# Redesigning a minibinder for a Xanthomonas dehydratase

The target was 3-hydroxydecanoyl-[acyl-carrier-protein] dehydratase from Xanthomonas campestris pv. campestris.

Target sequence: MTRQNAYSRDQLLASARGELFGPNSGRLPNDPMLMFDRITEINDNGGSHGKGLIRAELDIRPDLWFFNCHFIGDPVMPGCLGLDAMWQLTGFFLTWIGAPGRGRALGCGEVKFTGQVLPTATLVTYEIEISRVINRKLVMAQSDARMLVDGREIYAAKDLRVGMFTSTENF

Starting binder: SIEFESGKGKFRLLDFFYYKGYIFLLLKTLPRSPDDTDPDYGNINIHRLREDDPDVENLEPFDFLADQN

Structure prediction before any mutation:
Amino acid sequence: MTRQNAYSRDQLLASARGELFGPNSGRLPNDPMLMFDRITEINDNGGSHGKGLIRAELDIRPDLWFFNCHFIGDPVMPGCLGLDAMWQLTGFFLTWIGAPGRGRALGCGEVKFTGQVLPTATLVTYEIEISRVINRKLVMAQSDARMLVDGREIYAAKDLRVGMFTSTENF
Amino acid sequence: SIEFESGKGKFRLLDFFYYKGYIFLLLKTLPRSPDDTDPDYGNINIHRLREDDPDVENLEPFDFLADQN
């Protein structure tokens, strides 16, 4: 599969089914856990480290599932779903550069939540900057990321880590 | 901030939500003592508990990238 520099929602859902990069490649989570609607930019030489940049977007609507349960009378997007989107995108990068196997979010070193995504918002934007890639016997990416709501940065994460593994039977 | 300890480790709770019968917890792993050298300390990742039996001794790491169920 020839890699692209942008991906539509239908292509991301194909990744979730193992149909975008092939059956032995990493997969995005399926709906409703897929936390972005499109990738607007992906490359392997951008970002502040010159090692890759991903930009993605999530359209915000009041009827999104998490607004109905988090919380009644006080709807807000959970911070950990925004953080999970950052792991999803970092994992997608490894698949995009051709790493086989399945992704595992290994953690992150720092996260700050300084604002909220409310049902009245319009757009969430993610920016992921790859800081390190190991693509040997061990396959891993390290990234720094931020999330914006309607152009205002509200989340920042550092030292996000995702590994790719060819045997995940005990996970 | 809420901190707790179990047989699984010492943690600080950063966020949580409910999904499909589970409580999903964003946890920072804390050292149990100043001399603790476990490389996972300071790490932030997601764990889960069953909503109908939320015993922290049954806390398990969870990863939506790896979700097969």

All structures and effects on binding described here came from computation, and none was measured in an experiment.

## Variant 1: I44Y

I44Y, which put an aromatic ring on the binder's fourth strand, scored below the starting design. Neither sequence could be placed reliably on the target, so contacts offered no explanation. The starting design remained the incumbent, the best so far.

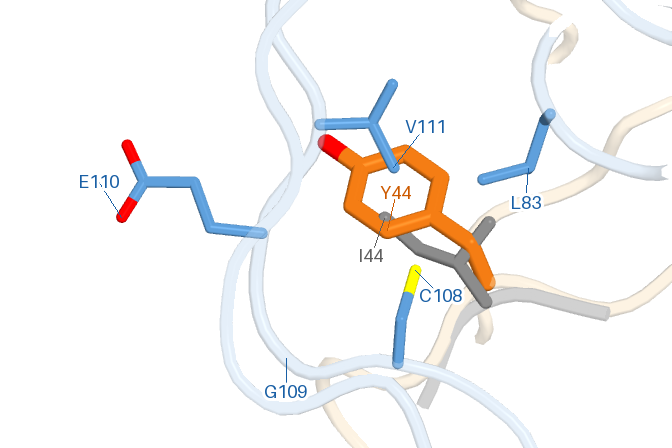
I44Y, with the old side chain in gray, the new one in orange, and target residues including Cys108, Glu110 and Val111 in blue. In every panel, a dashed line is a polar contact in that particular model; the text follows the consensus of the predictions, so the two can differ.

## Variant 2: Q68N and N69S

With Q68N and N69S at the binder's C-terminus, computed binding went up slightly, making this the incumbent. The model now settled on a pose, with binder Asn68 against target Arg27 and Ser69 making no lasting contact. Shorter polar side chains may have suited the tail, but neither substitution was tested alone.

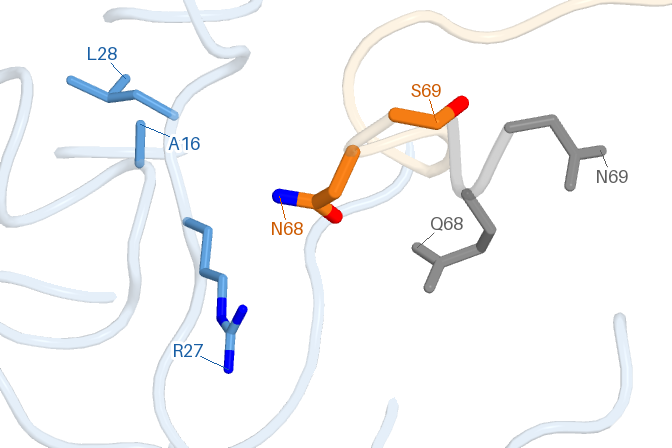
Q68N and N69S near target Ala16, Arg27 and Leu28, with the old binder superimposed on the new pose.

## Variant 3: K20G, G42S, I44Y and N45M

Combining K20G in a loop with G42S, I44Y and N45M on the fourth strand was predicted to impair binding slightly, and the incumbent stayed.

Binder Ile44 had shared a backbone hydrogen bond with target Cys108 and rested against Cys108, Glu110 and Val111. The binder's Gly42 and Asn45 had only grazed the target, while Lys20 had no regular partner. Larger side chains may have crowded the strand, though the variant's pose was too uncertain to tell.

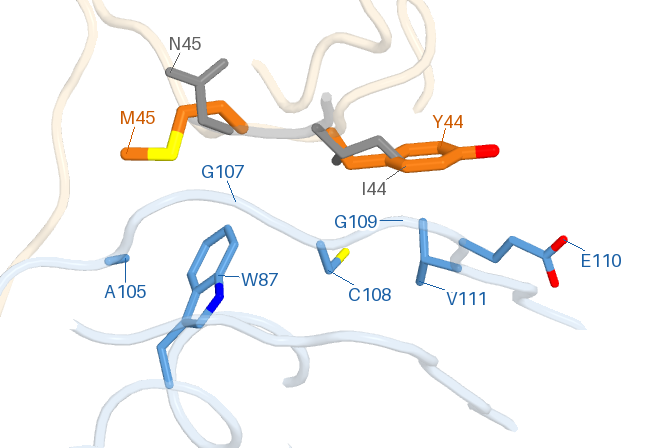
I44Y and N45M beside target Trp87, Gly107, Cys108 and Val111.

## Variant 4: T37K and Y41D

The loop substitutions T37K and Y41D left computed binding about level and were not kept. Neither position engaged the target consistently, before or after. Elsewhere, binder Asn68 gained hydrogen bonds to the backbone of target Arg27 and Leu28, while binder Asp63 and Leu65 lost some packing, perhaps an even trade.

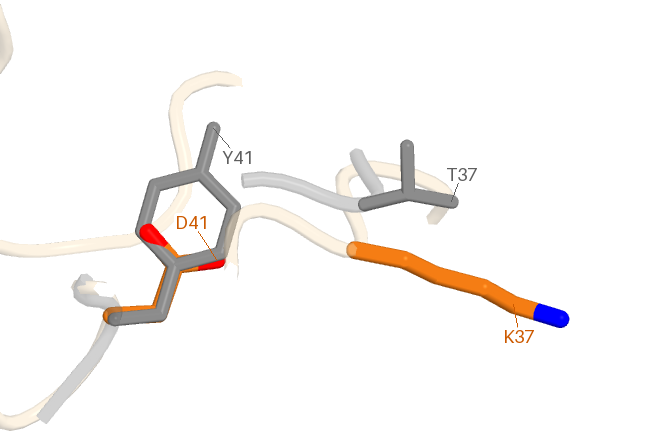
T37K and Y41D, with no target residue near enough to show.

## Variant 5: N43F

N43F, on the fourth strand, scored below the incumbent and was dropped. Binder Asn43 had hydrogen-bonded to target Arg161 and to the backbone of Leu106 and Cys108. A phenyl ring cannot replace an amide's hydrogen bonds, which probably explains why the variant had no dependable pose.

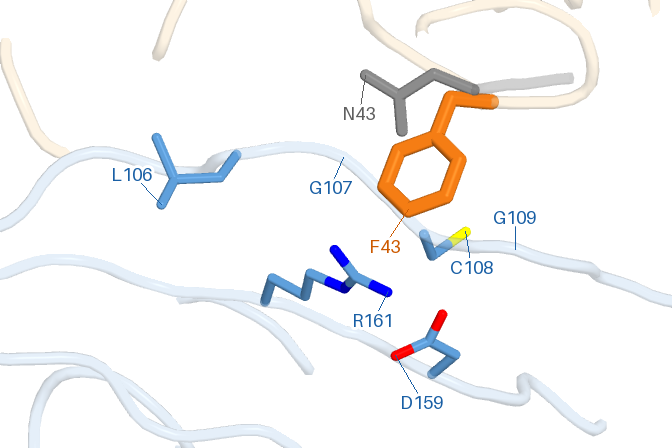
N43F among target Leu106, Cys108, Asp159 and Arg161.

## Variant 6: G42N and A66I

Computed binding went down with G42N and A66I, so the incumbent stood. Binder Gly42 had brushed target Cys108 and Gly109, and Ala66 in the binder's tail had leaned on target Arg104. Either site may have lacked room for a larger residue, but the new placement was too doubtful to show which.

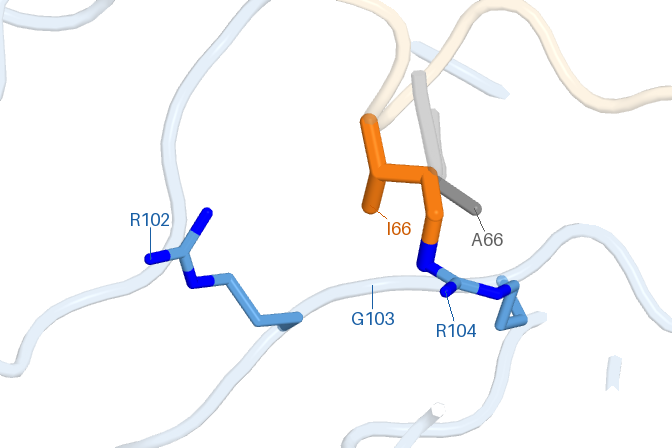
A66I beside target Arg102, Gly103 and Arg104.

## Variant 7: L25M and N68Q

L25M and the reversion N68Q scored about even with the incumbent and were set aside. Position 25, on the third strand, had no persistent target contact in either form. The longer Gln68 lay against target Arg102 instead of Arg27. Binder Ala66 gained a backbone hydrogen bond with target Gly103, possibly offset by binder Phe64 losing its packing against target Asp84.

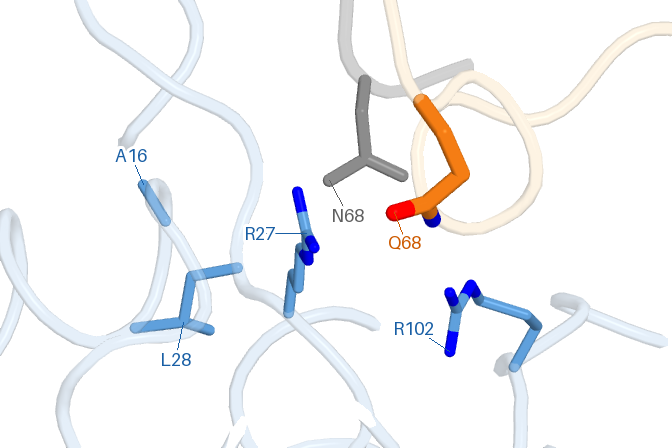
N68Q with target Ala16, Arg27, Leu28 and Arg102.

## Variant 8: K10R, Y18K, P34D and D40E

Together, K10R, Y18K, P34D and D40E were predicted to improve binding greatly, and all four were carried forward.

The contacts explained little of this. On the second strand, binder Tyr18 had skimmed target Trp65, Cys69 and Phe71, whereas Lys18 skimmed only Trp65. Position 10 on that strand and loop positions 34 and 40 formed no stable contacts. Binder Leu65 newly reached target Pro29, but the gain may have owed more to the binder's own conformation or charge.

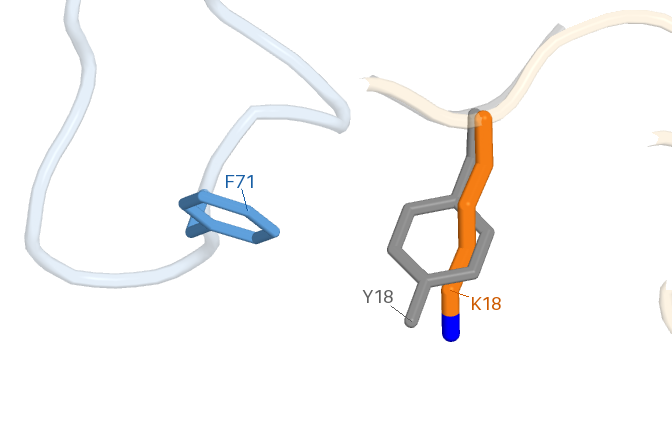
Y18K near target Phe71.

## Variant 9: F16S

F16S, on the second strand, made little difference to computed binding and was not adopted. Serine gave up the ring's contact with target Phe71 but preserved the hydrogen bond from the binder's backbone to target His70, suggesting that the ring was dispensable.

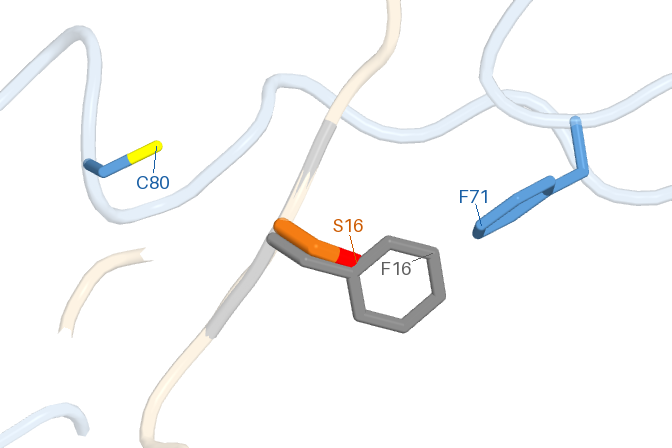
F16S with target Phe71 and Cys80.

## Variant 10: F16A and L65F

The pair F16A and L65F scored below the incumbent and was discarded. Binder Ala16, like serine, kept the bond to target His70 and lost Phe71. In the tail, binder Leu65 had nestled among target Pro29, Gln88, Gly103, Arg104, Ala105 and Val162. Phenylalanine exchanged Pro29 for Trp87, and its rigid ring may have fitted that site less comfortably.

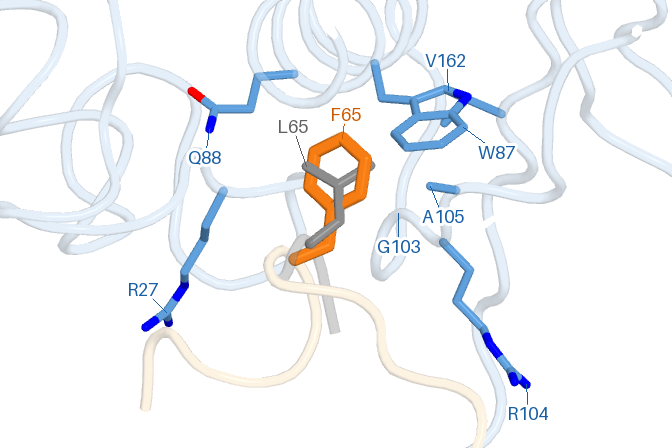
L65F among target Trp87, Gln88, Arg104 and Val162.

## Variant 11: D34P and E40D

The reversions D34P and E40D sent computed binding down, so Asp34 and Glu40 stayed. Neither loop position held on to the target in either version, and new contacts from binder Asn68 to target Arg102 and Phe171 did not explain the decline. At least one of the two loop residues therefore seemed to have helped variant 8 indirectly.

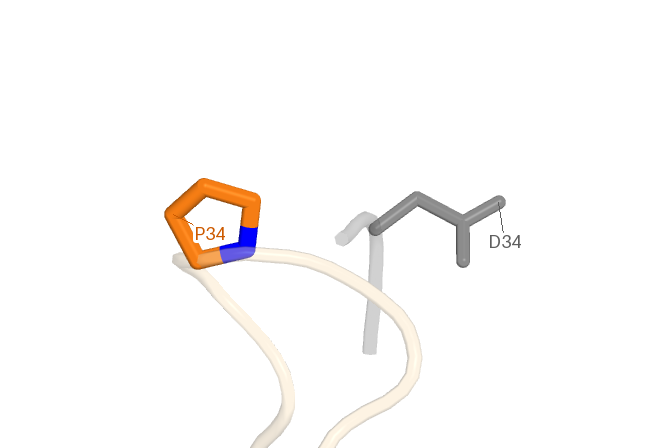
D34P, with the old binder superimposed on the new pose and no target residue within range.

## Variant 12: F16A

On its own, F16A scored roughly level with the incumbent, which was retained. The contact with target Phe71 again vanished while the backbone bond to His70 survived, and gains elsewhere included binder Ile46 meeting target Cys80. This pointed to L65F as the likelier liability in variant 10.

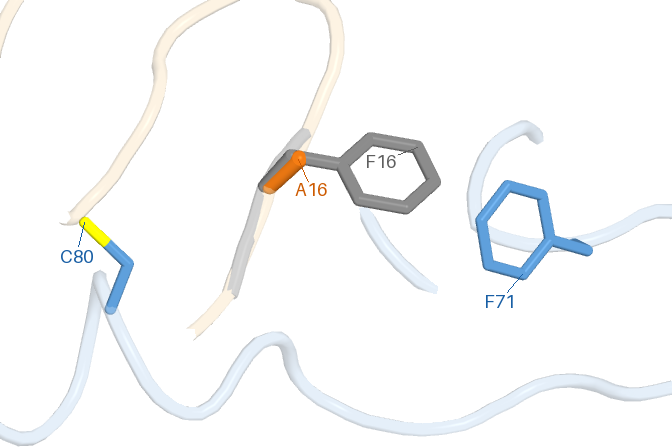
F16A with target Phe71 and Cys80.

## Variant 13: D63S

D63S, in the tail, was predicted to improve binding and gave a new incumbent. Like aspartate, binder Ser63 sat against target Arg104 and Ala105, but it added a hydrogen bond to the Ala105 backbone. Binder Ala66 also gained a backbone bond with target Gly103, although binder Leu65 lost touch with target Pro29 and Ala105. The small hydroxyl plausibly let the tail align better with this target strand.

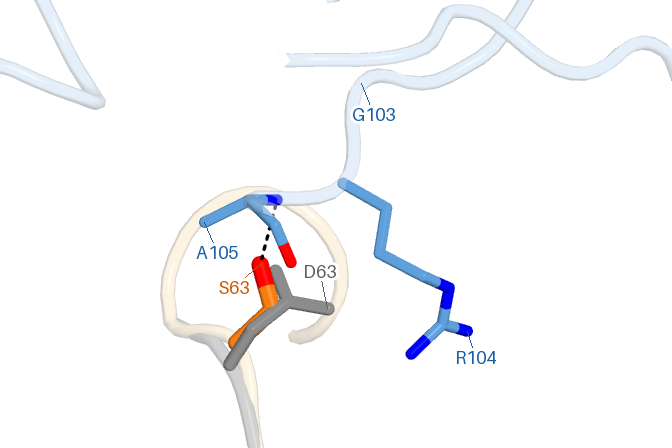
D63S beside target Gly103, Arg104 and Ala105.

## Variant 14: D15M, F16Y, N43Q and L65Y

Computed binding went down sharply with D15M, F16Y, N43Q and L65Y, and none was kept.

On the second strand, binder Asp15 had hydrogen-bonded to the backbone of target Gly79 and Cys80, whereas methionine offered only packing. Binder Tyr16 lost the bond to target His70, and binder Gln43 held target Arg161 but released Leu106 and Cys108. Binder Tyr65 found new bonds to target Asp84 and Gly91. The lost polar anchors were a plausible cause, though no single substitution could be blamed.

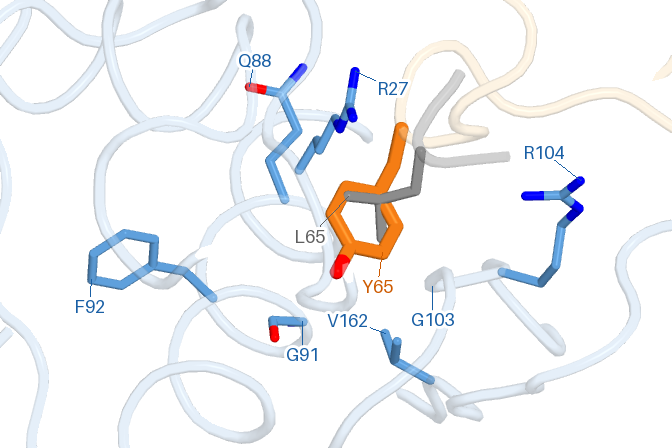
L65Y among target Gln88, Gly91, Arg104 and Val162.

## Variant 15: G42A and I44Y

G42A with I44Y scored far below the incumbent and was rejected. Binder Tyr44 preserved isoleucine's contacts and added target Gly109, which binder Ala42 touched only lightly. Between them, binder Asn43 lost its hydrogen bond to target Leu106, so the extra bulk on its flanks may have shifted this anchor.

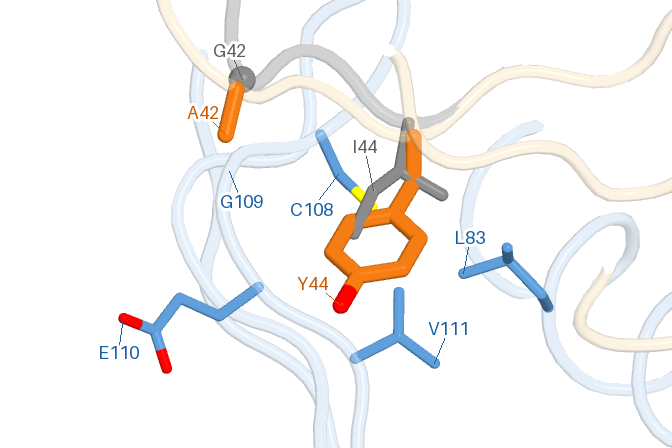
G42A and I44Y along target Cys108, Gly109, Glu110 and Val111.

## Variant 16: I44Y and A66L

Pairing I44Y with A66L was predicted to impair binding, leaving the incumbent in place. Binder Tyr44 again added target Gly109. Binder Leu66 kept its backbone bond with target Gly103 but traded Arg104 for packing and a hydrogen bond at Arg102. These contacts did not clearly explain the decline, though it matched the earlier results with Tyr44.

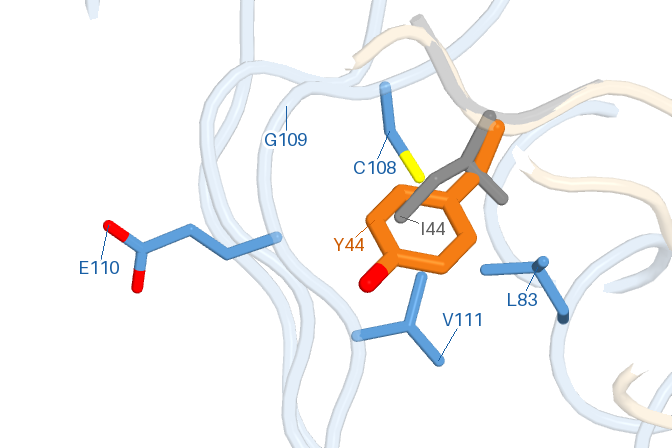
I44Y near target Leu83, Cys108, Gly109 and Val111.

## Variant 17: D15F and I44W

With D15F and I44W, computed binding went down, and the incumbent held. Binder Phe15 lay against target Gly79 and Phe113 but could not reproduce aspartate's hydrogen bonds. Binder Trp44 kept the backbone bond with target Cys108 and lost contact with Glu110. Either substitution could have been responsible.

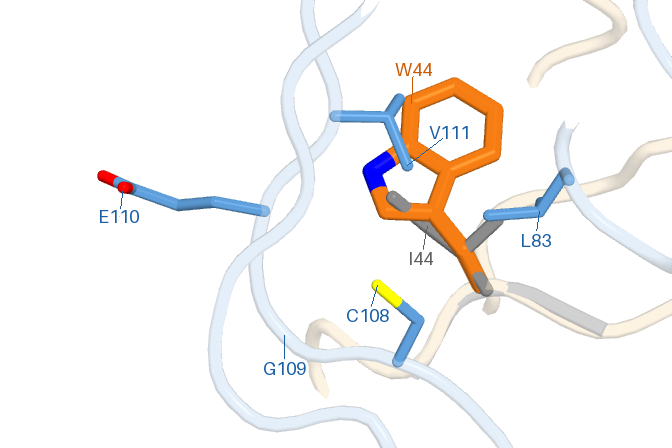
I44W near target Cys108, Glu110 and Val111.

## The final design and what the target wants

The best design overall was variant 13, carrying K10R, Y18K, P34D, D40E, D63S, Q68N and N69S. It scored far above the start and had a confidently predicted interface.

Final binder: SIEFESGKGRFRLLDFFKYKGYIFLLLKTLPRSDDDTDPEYGNINIHRLREDDPDVENLEPFSFLADNS

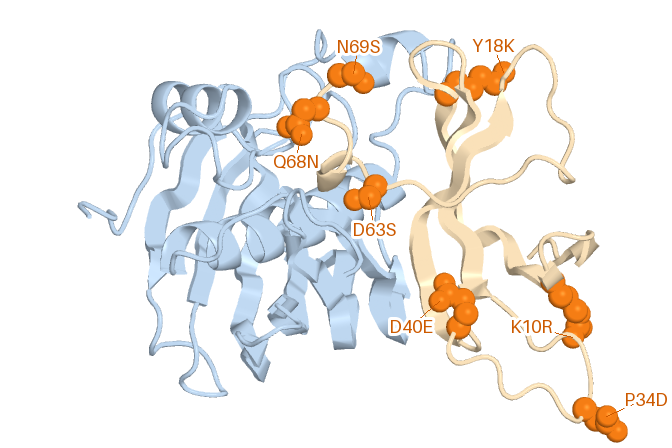
The final complex, with the target in pale blue, the binder in pale orange and side chains that differ from the start as orange spheres.

The predictions favored short polar side chains that bond to the target's backbone: binder Asp15 at Gly79 and Cys80, Asn43 at Leu106 and Cys108, and Ser63 at Ala105. Binder positions 16, 44 and 66 added bonds through their own backbones, and position 16 tolerated alanine or serine.

Hydrophobic packing surrounded these anchors. Binder Phe17 and Tyr19 met target Trp65, while binder Leu26, Ile46 and Phe64 met target Phe113, Trp87 and Met33, respectively, although these positions were never varied. Where alternatives were tried, the predictions preferred the binder's aliphatic Ile44 and Leu65 and small Gly42 and Ala66. Away from the interface, they favored keeping the Asp34 and Glu40 pair.

They argued against aromatic residues at binder positions 44 and 65, added bulk at 42 and 66, and hydrophobic replacements at 15 and 43. Among these, only I44Y and N43F were tested alone, so the other warnings rest on combined substitutions.